Changing a nanobody against a DUF5640 domain-containing protein

The target was a DUF5640 domain-containing protein from Bacilli: MSCFAFFTIFLLTACGASTQDNLQSQKWNVVATNGEAYTASFGQDTITFTFAGISMGFSYSIDGDVLTMERQDSDEGPISFNIEKNSDEYTFTAQTEDVKDQYGDLTLSEAK

The starting nanobody, numbered sequentially along its chain, was: EVQLVESGGGLVQAGGSLRLSCVASGITLKSNVLAWYRQPPGNERDWVATIYGMINGYADSVKGRFTVSRDNAKNTLYLQMNSLEPEDTATYYCWDSTGDIWGQGTLVTVSS

A model of the two together, with the target as the first chain:
């Protein structure tokens, strides 16, 4: 309901939080189909993945249901996922077989 | 049989580059913590670099010069070594966390 601001008269709340707003609102547990597990934190323009106290930052943008991110320390090309929300989880599905093979599909669940 | 085989070592002049490969058989490298170590002549084995999925890390002595990477389709771990210095002379080993498995090593000699 909160995102039905299609009538100027009945703007009860702004449209619901964007996907990026939701991702930024908390830390996430991330499990990859490859078997890796991380925690992730979404900043304004950087995702930070953390494993065993080691963190790696990726620049990112979200356009519609597509996440694109890029390593900051290499010339590897962009890494893209399709985003789907399922209840309290997000699924990032690799857009290419190369991305899926290297990184897997990702499932994000709320970190406690 | 589980096996890790390093290759790509050789003699190179200071300032040069080499790319090491570590090919696995009998074990899948993805989802594992993978590392490169080196053993200089007459010295202990020192950590060089680690990769786990999206996350990598480096010893201070090699940061900015060495890059660890992985190709899951080829079941291969790589170490790109740039701006080589004589103190980089060592036998380089790859290591896989599953089963604590080491390769036989590949010798890198950097002449001044």
């Amino acid at each position: 309901m909160s995102c039905f601001a299609f009538f100027t008269i009945f703007l009860l709340t702004a449209c619901g939080a964007s996907t990026q707003d939701n991702l930024q609102s908390q830390k996430w547990n991330v499990v990859a189909t490859n078997g890796e597990a991380y925690t992730a934190s979404f900043g304004q323009d950087t995702i930070t993945f953390t494993f065993a106290g080691i963190s790696m930052g990726f620049s990112y943008s979200i356009d519609g249901d597509v996440l694109t991110m890029e390593r900051q320390d290499s010339d590897e090309g962009p890494i893209s996922f399709n985003i789907e929300k399922n209840s309290d989880e997000y699924t990032f599905t690799a857009q290419t077989e190369d991305v899926k093979d290297q990184y897997g599909d990702l499932t994000l669940s709320e970190a406690k | 049989e589980v096996q890790l085989v390093e290759s790509g070592g050789g003699l190179v002049q200071a300032g040069g580059s080499l790319r090491l490969s570590c090919v696995a058989s009998g074990i899948t490298l993805k989802s594992n913590v993978l590392a490169w170590y080196r053993q200089p002549p007459g010295n202990e084995r020192d950590w060089v670099a680690t990769i786990y999925g999206m996350i990598n890390g480096y010893a201070d002595s090699v940061k900015g010069r060495f890059t660890v990477s992985r190709d899951n389709a080829k079941n291969t771990l790589y170490l790109q070594m740039n701006s080589l210095e004589p103190e980089d002379t060592a036998t380089y080993y790859c290591w896989d966390s599953t089963g604590d498995i080491w390769g036989q090593g590949t010798l890198v000699t950097v002449s001044s």

All structures and outcomes here were predicted by computer, and none was checked by experiment.

The way I saw it, the first mutant, S31H with Y52W and N56V, was a predicted loss for binding against the starting design. In CDR1, S31 had rested on the target's G35, whereas histidine hydrogen-bonded to the backbone of target N34. In CDR2, tryptophan kept Y52's packing against target E36, Y38 and F51 but lost its hydrogen bond to the backbone of target A37. Valine at 56 settled against target M56. Elsewhere, the binder's K30 traded target N34 for a salt bridge with D101, and its M54 lost a backbone hydrogen bond to target R71. The missing hydrogen bonds may have outweighed the new contacts, but no single change could be blamed.

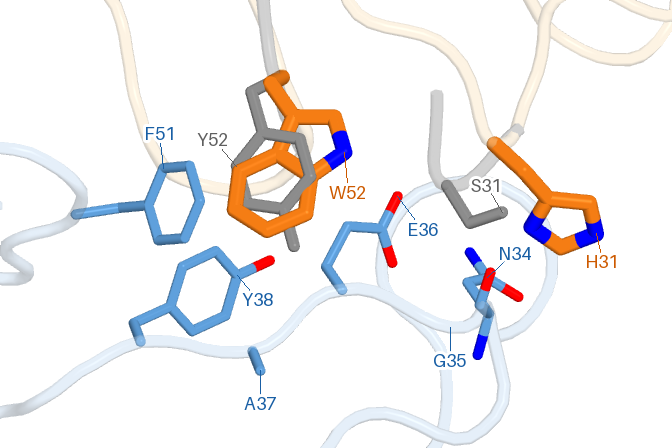
Y52W and S31H are shown near target N34, E36, A37, Y38 and F51, with old side chains in gray, new ones in orange and target residues in blue. Only one of the repeated predictions is pictured each time, with dashes for its possible hydrogen bonds; some don't hold up in repeat predictions, and the text doesn't count them.

In the V33Y and G53L mutant, predicted recognition of the target was far poorer than in the starting design. V33 in CDR1 had lain against target F51, while G53 in CDR2 had only grazed target E36, Y38, R71 and Y103. The mutant could not be placed reliably on the target. Both changes added bulk, so crowding was a plausible cause.

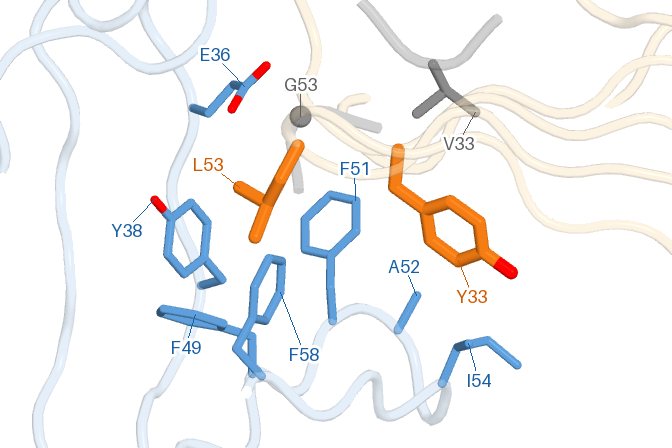
G53L and V33Y are shown with target E36, Y38, F49 and F51.

When S31G was introduced, the prediction was tighter binding, and this became the best design so far. Serine had packed against target G35, but glycine only brushed target N34 and E36, and the binder's framework residue R70 lost its salt bridge to E36. These contacts did not explain the gain. Glycine allows backbone angles that other residues resist, so it may have let CDR1 sit more comfortably.

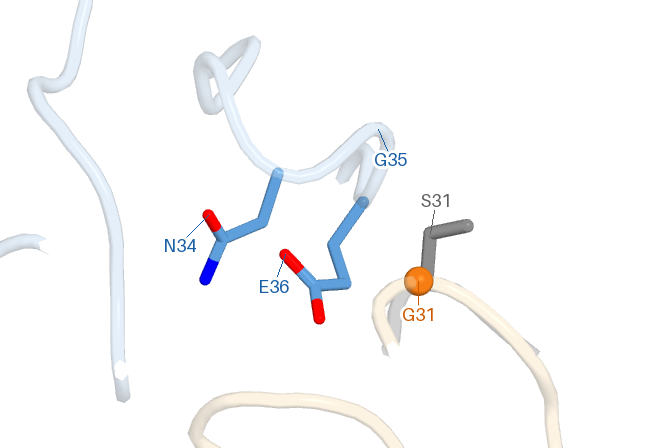
S31G is shown beside target N34, G35 and E36.

Y52S, made on that design, was to my eye a large predicted loss for binding. Tyrosine had laid its ring against target E36, Y38 and F51 while hydrogen-bonding to the backbone of target A37, and with serine no dependable complex emerged. Serine also has a hydroxyl, but it was probably too short to reach that backbone or cover the aromatic surface.

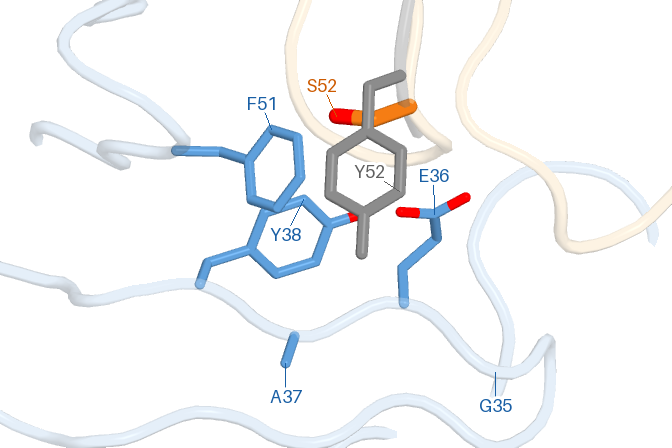
Y52S is shown with target E36, A37, Y38 and F51.

In the mutant combining Y52L, I55D and N56D, recognition was computed to be far poorer than in the best design so far. The binder's I55 had nestled among target Y38, F49, T50, F51, I54 and M56, a largely hydrophobic patch of strand residues, while N56 had made little contact. The mutant's position on the target was uncertain. Burying aspartate in such a patch is usually costly, though losing the tyrosine could have been enough by itself.

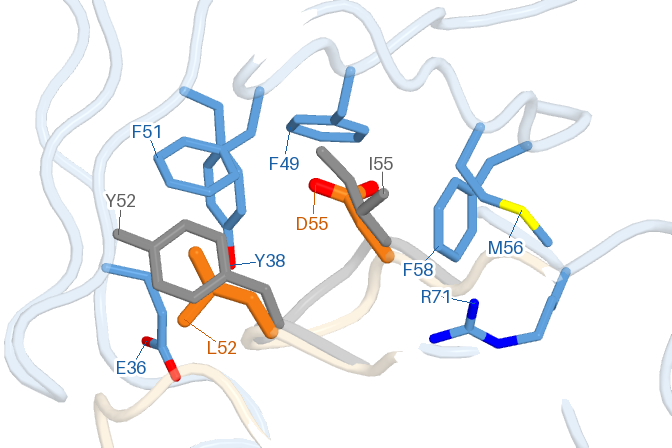
I55D and Y52L are shown near target Y38, F49, F51 and M56, with the mutant laid onto the earlier design's pose.

Introducing G31H gave looser predicted binding, so glycine stayed. Histidine packed against target N34 and E36, which glycine had hardly reached, and hydrogen-bonded to E36. However, the binder's K30 lost target N34, its M54 lost target M69, and its N72 lost a hydrogen bond to the backbone of target D101. The larger side chain seemed to win local contacts by unsettling others.

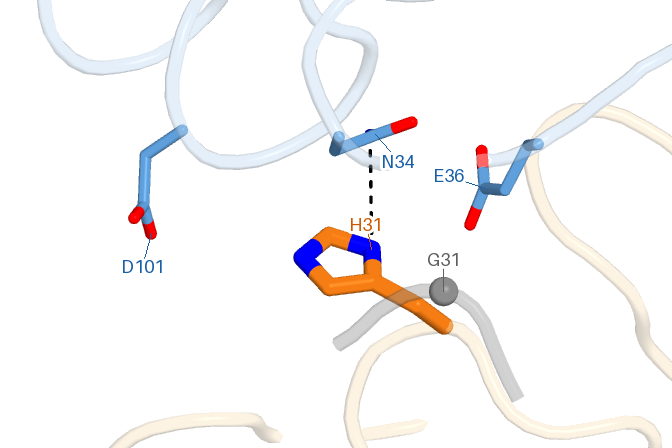
G31H is shown with target N34, E36 and D101.

As I read it, Y52F with G53L was a large loss for predicted binding. Phenylalanine removed the hydroxyl suited to bonding with the backbone of target A37, and leucine put a branched side chain where glycine had skimmed target E36 and Y38. No convincing arrangement was found. Either change could have been responsible, although G53L had now appeared twice with this result.

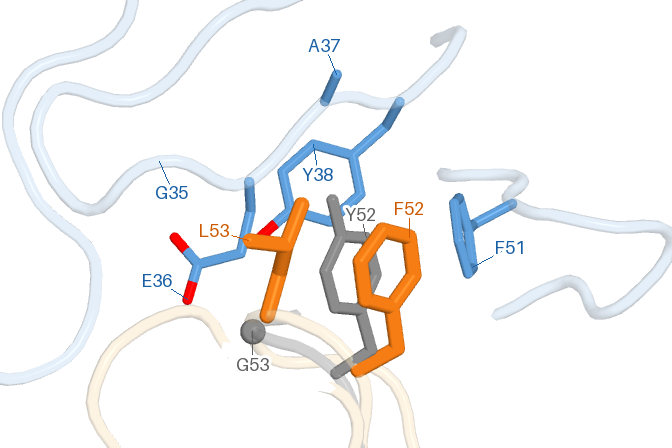
Y52F and G53L are shown near target E36, A37, Y38 and F51, with the mutant laid onto the earlier design's pose.

In the M54L, I55L and G57D mutant, predicted recognition improved over the best design so far, and all three CDR2 changes were carried forward. Like methionine, L54 sat among target Y38, F49, F58, M69 and Y103 and kept the backbone hydrogen bonds to target Y38 and R71, though it no longer reached target L106. L55 covered the same patch as isoleucine, and D57, like glycine, only grazed target I54. With such similar contacts, the source of the gain was unclear. Leucine is less flexible than methionine and branches differently from isoleucine, so it may have fitted these hydrophobic sites better.

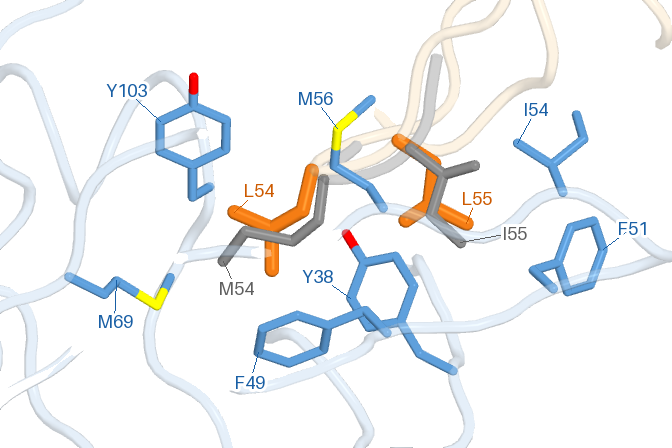
M54L and I55L are shown among target Y38, F49, F51, I54, M56, M69 and Y103.

With Y52R, L54I and N56R introduced together, predicted binding became far looser. The changes replaced the ring lying on target Y38 and F51, reshaped the side chain reaching target F58 and M69, and added a positive charge near target R71. The complex was too uncertain to show which mattered.

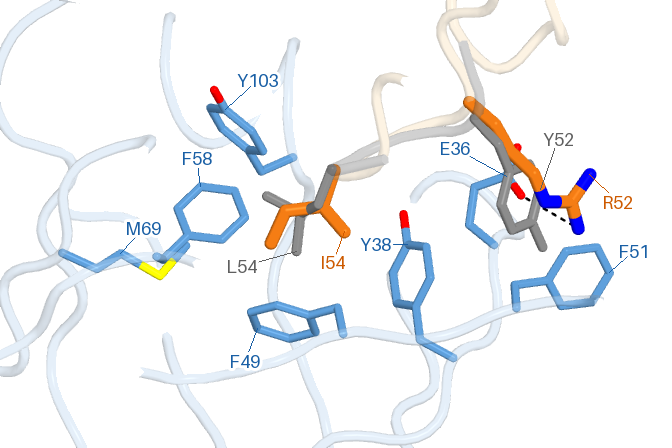
L54I and Y52R are shown with target E36, Y38, F49, F51, F58 and M69.

Y52R alone was also, in my view, a large predicted loss for binding. Arginine still lay against target E36, but it lost target Y38 and F51 and the hydrogen bond to A37. The binder's K30 gained a salt bridge to target D101, while its L55 slipped off target T50. A nearby glutamate might seem to invite arginine, yet no salt bridge formed with E36, and a flexible charged chain apparently could not replace the ring.

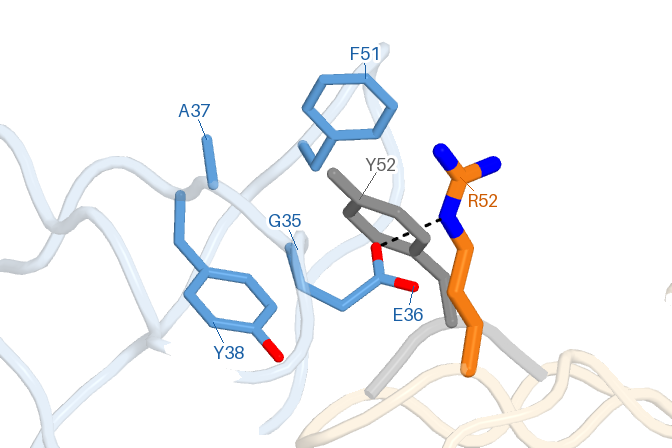
Y52R is shown with target E36, A37, Y38 and F51.

In the T50V, Y52L and L55R mutant, modelled recognition was far poorer than in the best design so far. The binder's T50, in CDR2, had been only lightly in touch with target I54, so the other two changes looked more disruptive. One removed the tyrosine, and the other put a charge into the hydrophobic patch around target F49 and F51. Without a reliable complex, their effects could not be separated.

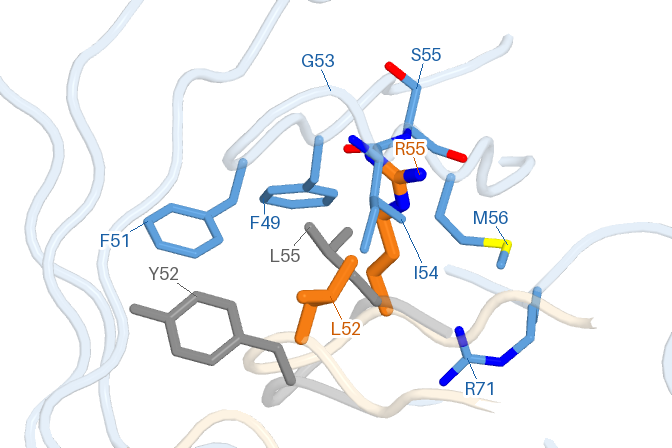
L55R and Y52L are shown near target F49, F51, I54 and M56, with the mutant laid onto the earlier design's pose.

When Y52S and N56K were introduced, the expected result was much looser binding. N56 had sat loosely beside target I54, M56 and R71, and the mutant could not be positioned well enough to show what lysine did there. Since Y52S alone had done similar damage, this said little about lysine.

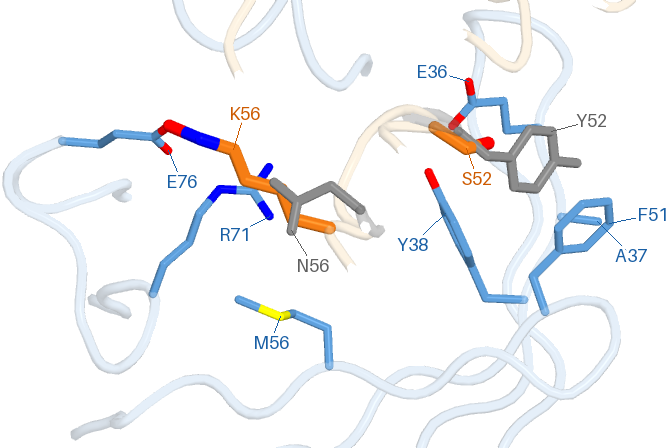
Y52S and N56K are shown with target Y38, F51, M56, R71 and E76.

I took Y52F with L54I to be a large predicted loss for binding. Phenylalanine kept the packing on target E36, Y38 and F51 but lacked the hydrogen bond to A37. Isoleucine kept the backbone hydrogen bonds of position 54 but no longer reached target M69. The binder's L55 also lost target I54, although its R70 regained the salt bridge to target E36. The hydroxyl, leucine's shape or both may have mattered, even though the changes looked conservative.

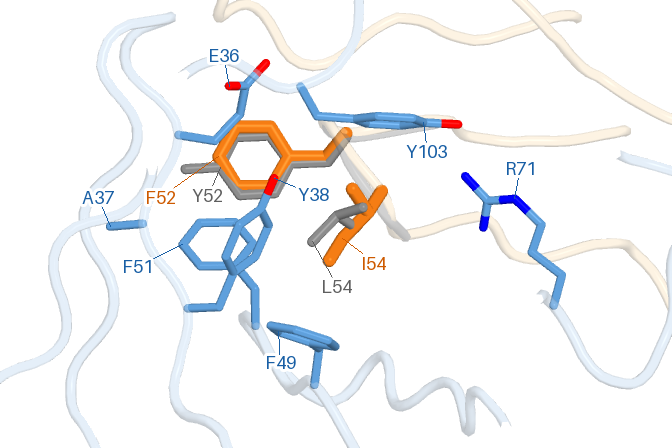
L54I and Y52F are shown with target E36, A37, Y38, F49 and F51.

In the N56R and S97E mutant, recognition was predicted to improve over the best design so far, and both changes were kept. Where asparagine had made only glancing contact, R56 lay along target R71 and formed a salt bridge with E76 in a target loop. Two arginines carry like charges, but their flat ends can stack, and the glutamate may have offset the repulsion. Position 97, in CDR3, made no lasting contact with the target before or after. R56 was thus the likelier contributor, though it was not tested alone.

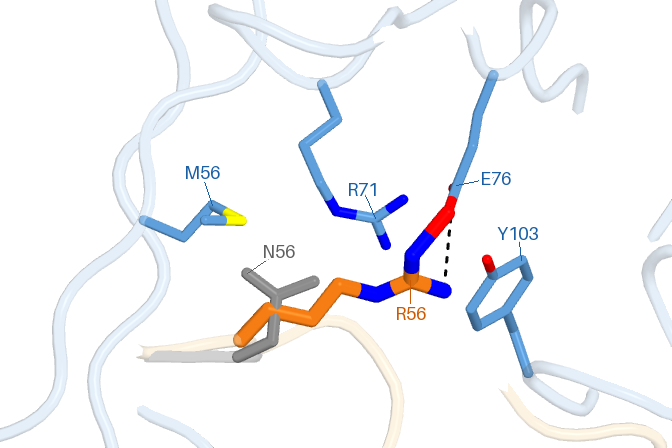
N56R is shown with target M56, R71, E76 and Y103.

Introducing L55F into that design loosened predicted binding. Phenylalanine kept leucine's contacts with target Y38, F49, T50, F51 and I54, and restored one with target M56 that leucine no longer made. The binder's R56 also gained hydrogen bonds to target Q102 and Y103. The contacts did not account for the loss, but the rigid ring may have been a strained fit.

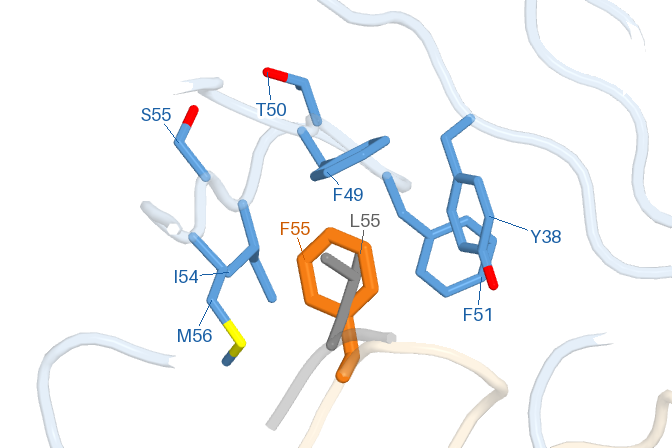
L55F is shown among target Y38, F49, F51, I54 and M56.

The way I saw it, G31K with Y52W and R56E was a large predicted loss for binding. The changes put a long side chain near target N34 and E36, removed the tyrosine hydroxyl, and reversed the charge that had paired with target E76. No trustworthy complex resulted. Repulsion from E76 was one plausible cause among several.

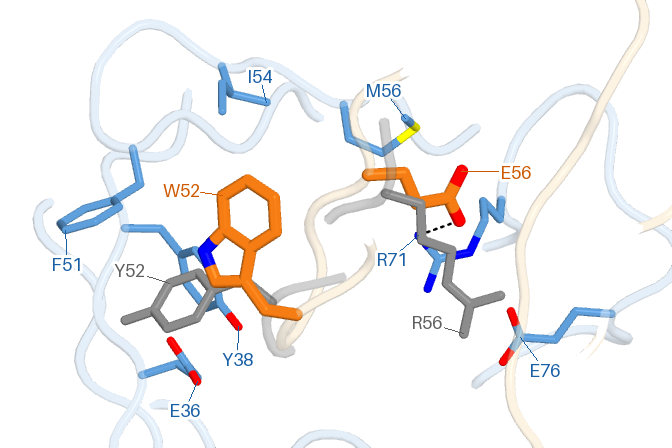
R56E and Y52W are shown with target E36, Y38, F51, R71 and E76.

In the L55Y mutant, predicted recognition was far poorer than in the best design so far. Leucine had fitted among target Y38, F49, T50, F51 and I54, but with tyrosine the binder found no clear seat. Since phenylalanine had cost less, the added hydroxyl probably lacked room or a partner in this patch.

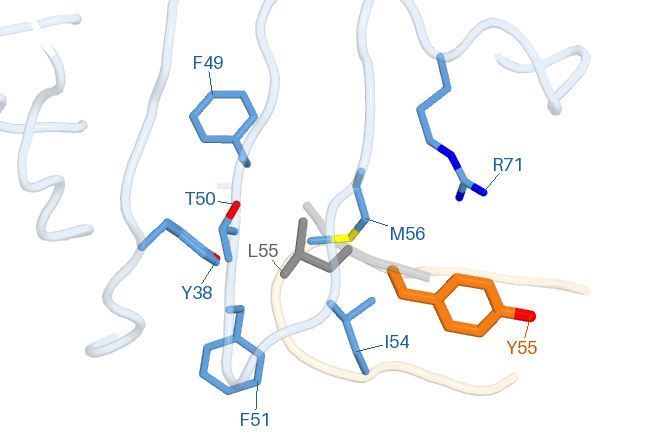
L55Y is shown among target Y38, F49, F51, I54 and M56.

When Y52Q and L54F were introduced, the prediction was far looser binding, with no reliable complex. Glutamine could offer hydrogen bonds but no ring for target Y38 and F51, and phenylalanine may have crowded the space leucine had filled among target F58, M69 and Y103. Neither effect was isolated.

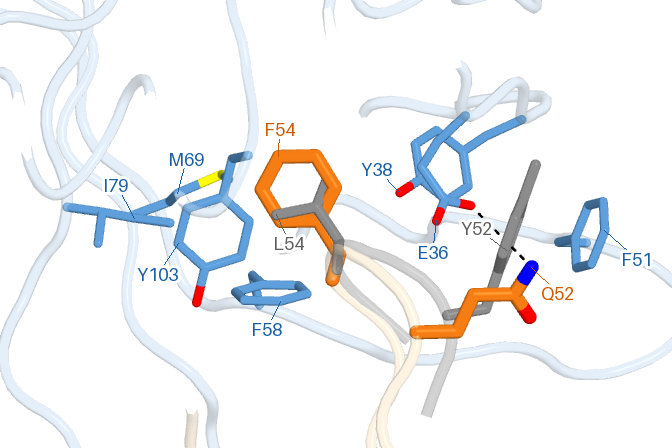
L54F and Y52Q are shown with target Y38, F51, F58, M69 and Y103.

The best design overall carried S31G, M54L, I55L, N56R, G57D and S97E. It had a confidently modelled interface and was predicted to bind far better than the starting nanobody. Its sequence was: EVQLVESGGGLVQAGGSLRLSCVASGITLKGNVLAWYRQPPGNERDWVATIYGLLRDYADSVKGRFTVSRDNAKNTLYLQMNSLEPEDTATYYCWDETGDIWGQGTLVTVSS

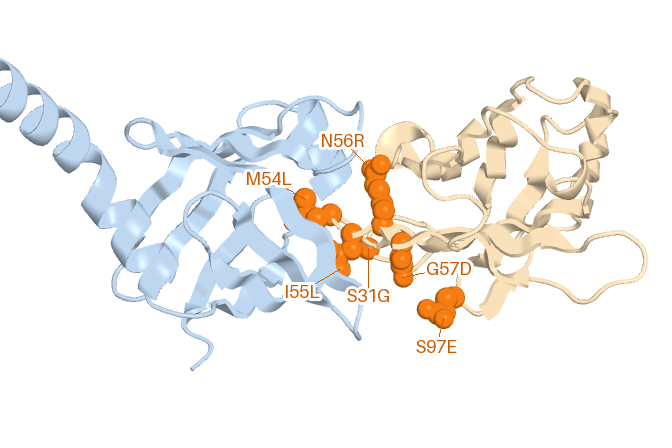
The whole final complex is shown with the target in pale blue, the binder in pale orange and the side chains that differ from the start as orange spheres.

For this target, the predictions favored an interface carried by CDR2. Position 52 called for tyrosine, with its ring on target Y38 and F51 and a hydrogen bond to the backbone of A37, and every mutant that replaced it fared worse. Medium-sized hydrophobic side chains suited positions 54 and 55, with leucine at both in the best design, the first reaching target F58, M69 and Y103 and the second covering target F49, F51 and I54. Arginine at 56, paired with target E76, was favored alongside S97E. At the edges, the binder's D57 ended up against target I54, its K30 against target N34, and its N72 bonded to the backbone of target D101.

The predictions also favored glycine at 31 and argued against aromatic rings at 55. On weaker evidence from combined changes, they discouraged bulk at 33 and 53, isoleucine or phenylalanine at 54, charge at 55 and acidic residues at 56. Extra contacts did not by themselves mean better predicted binding.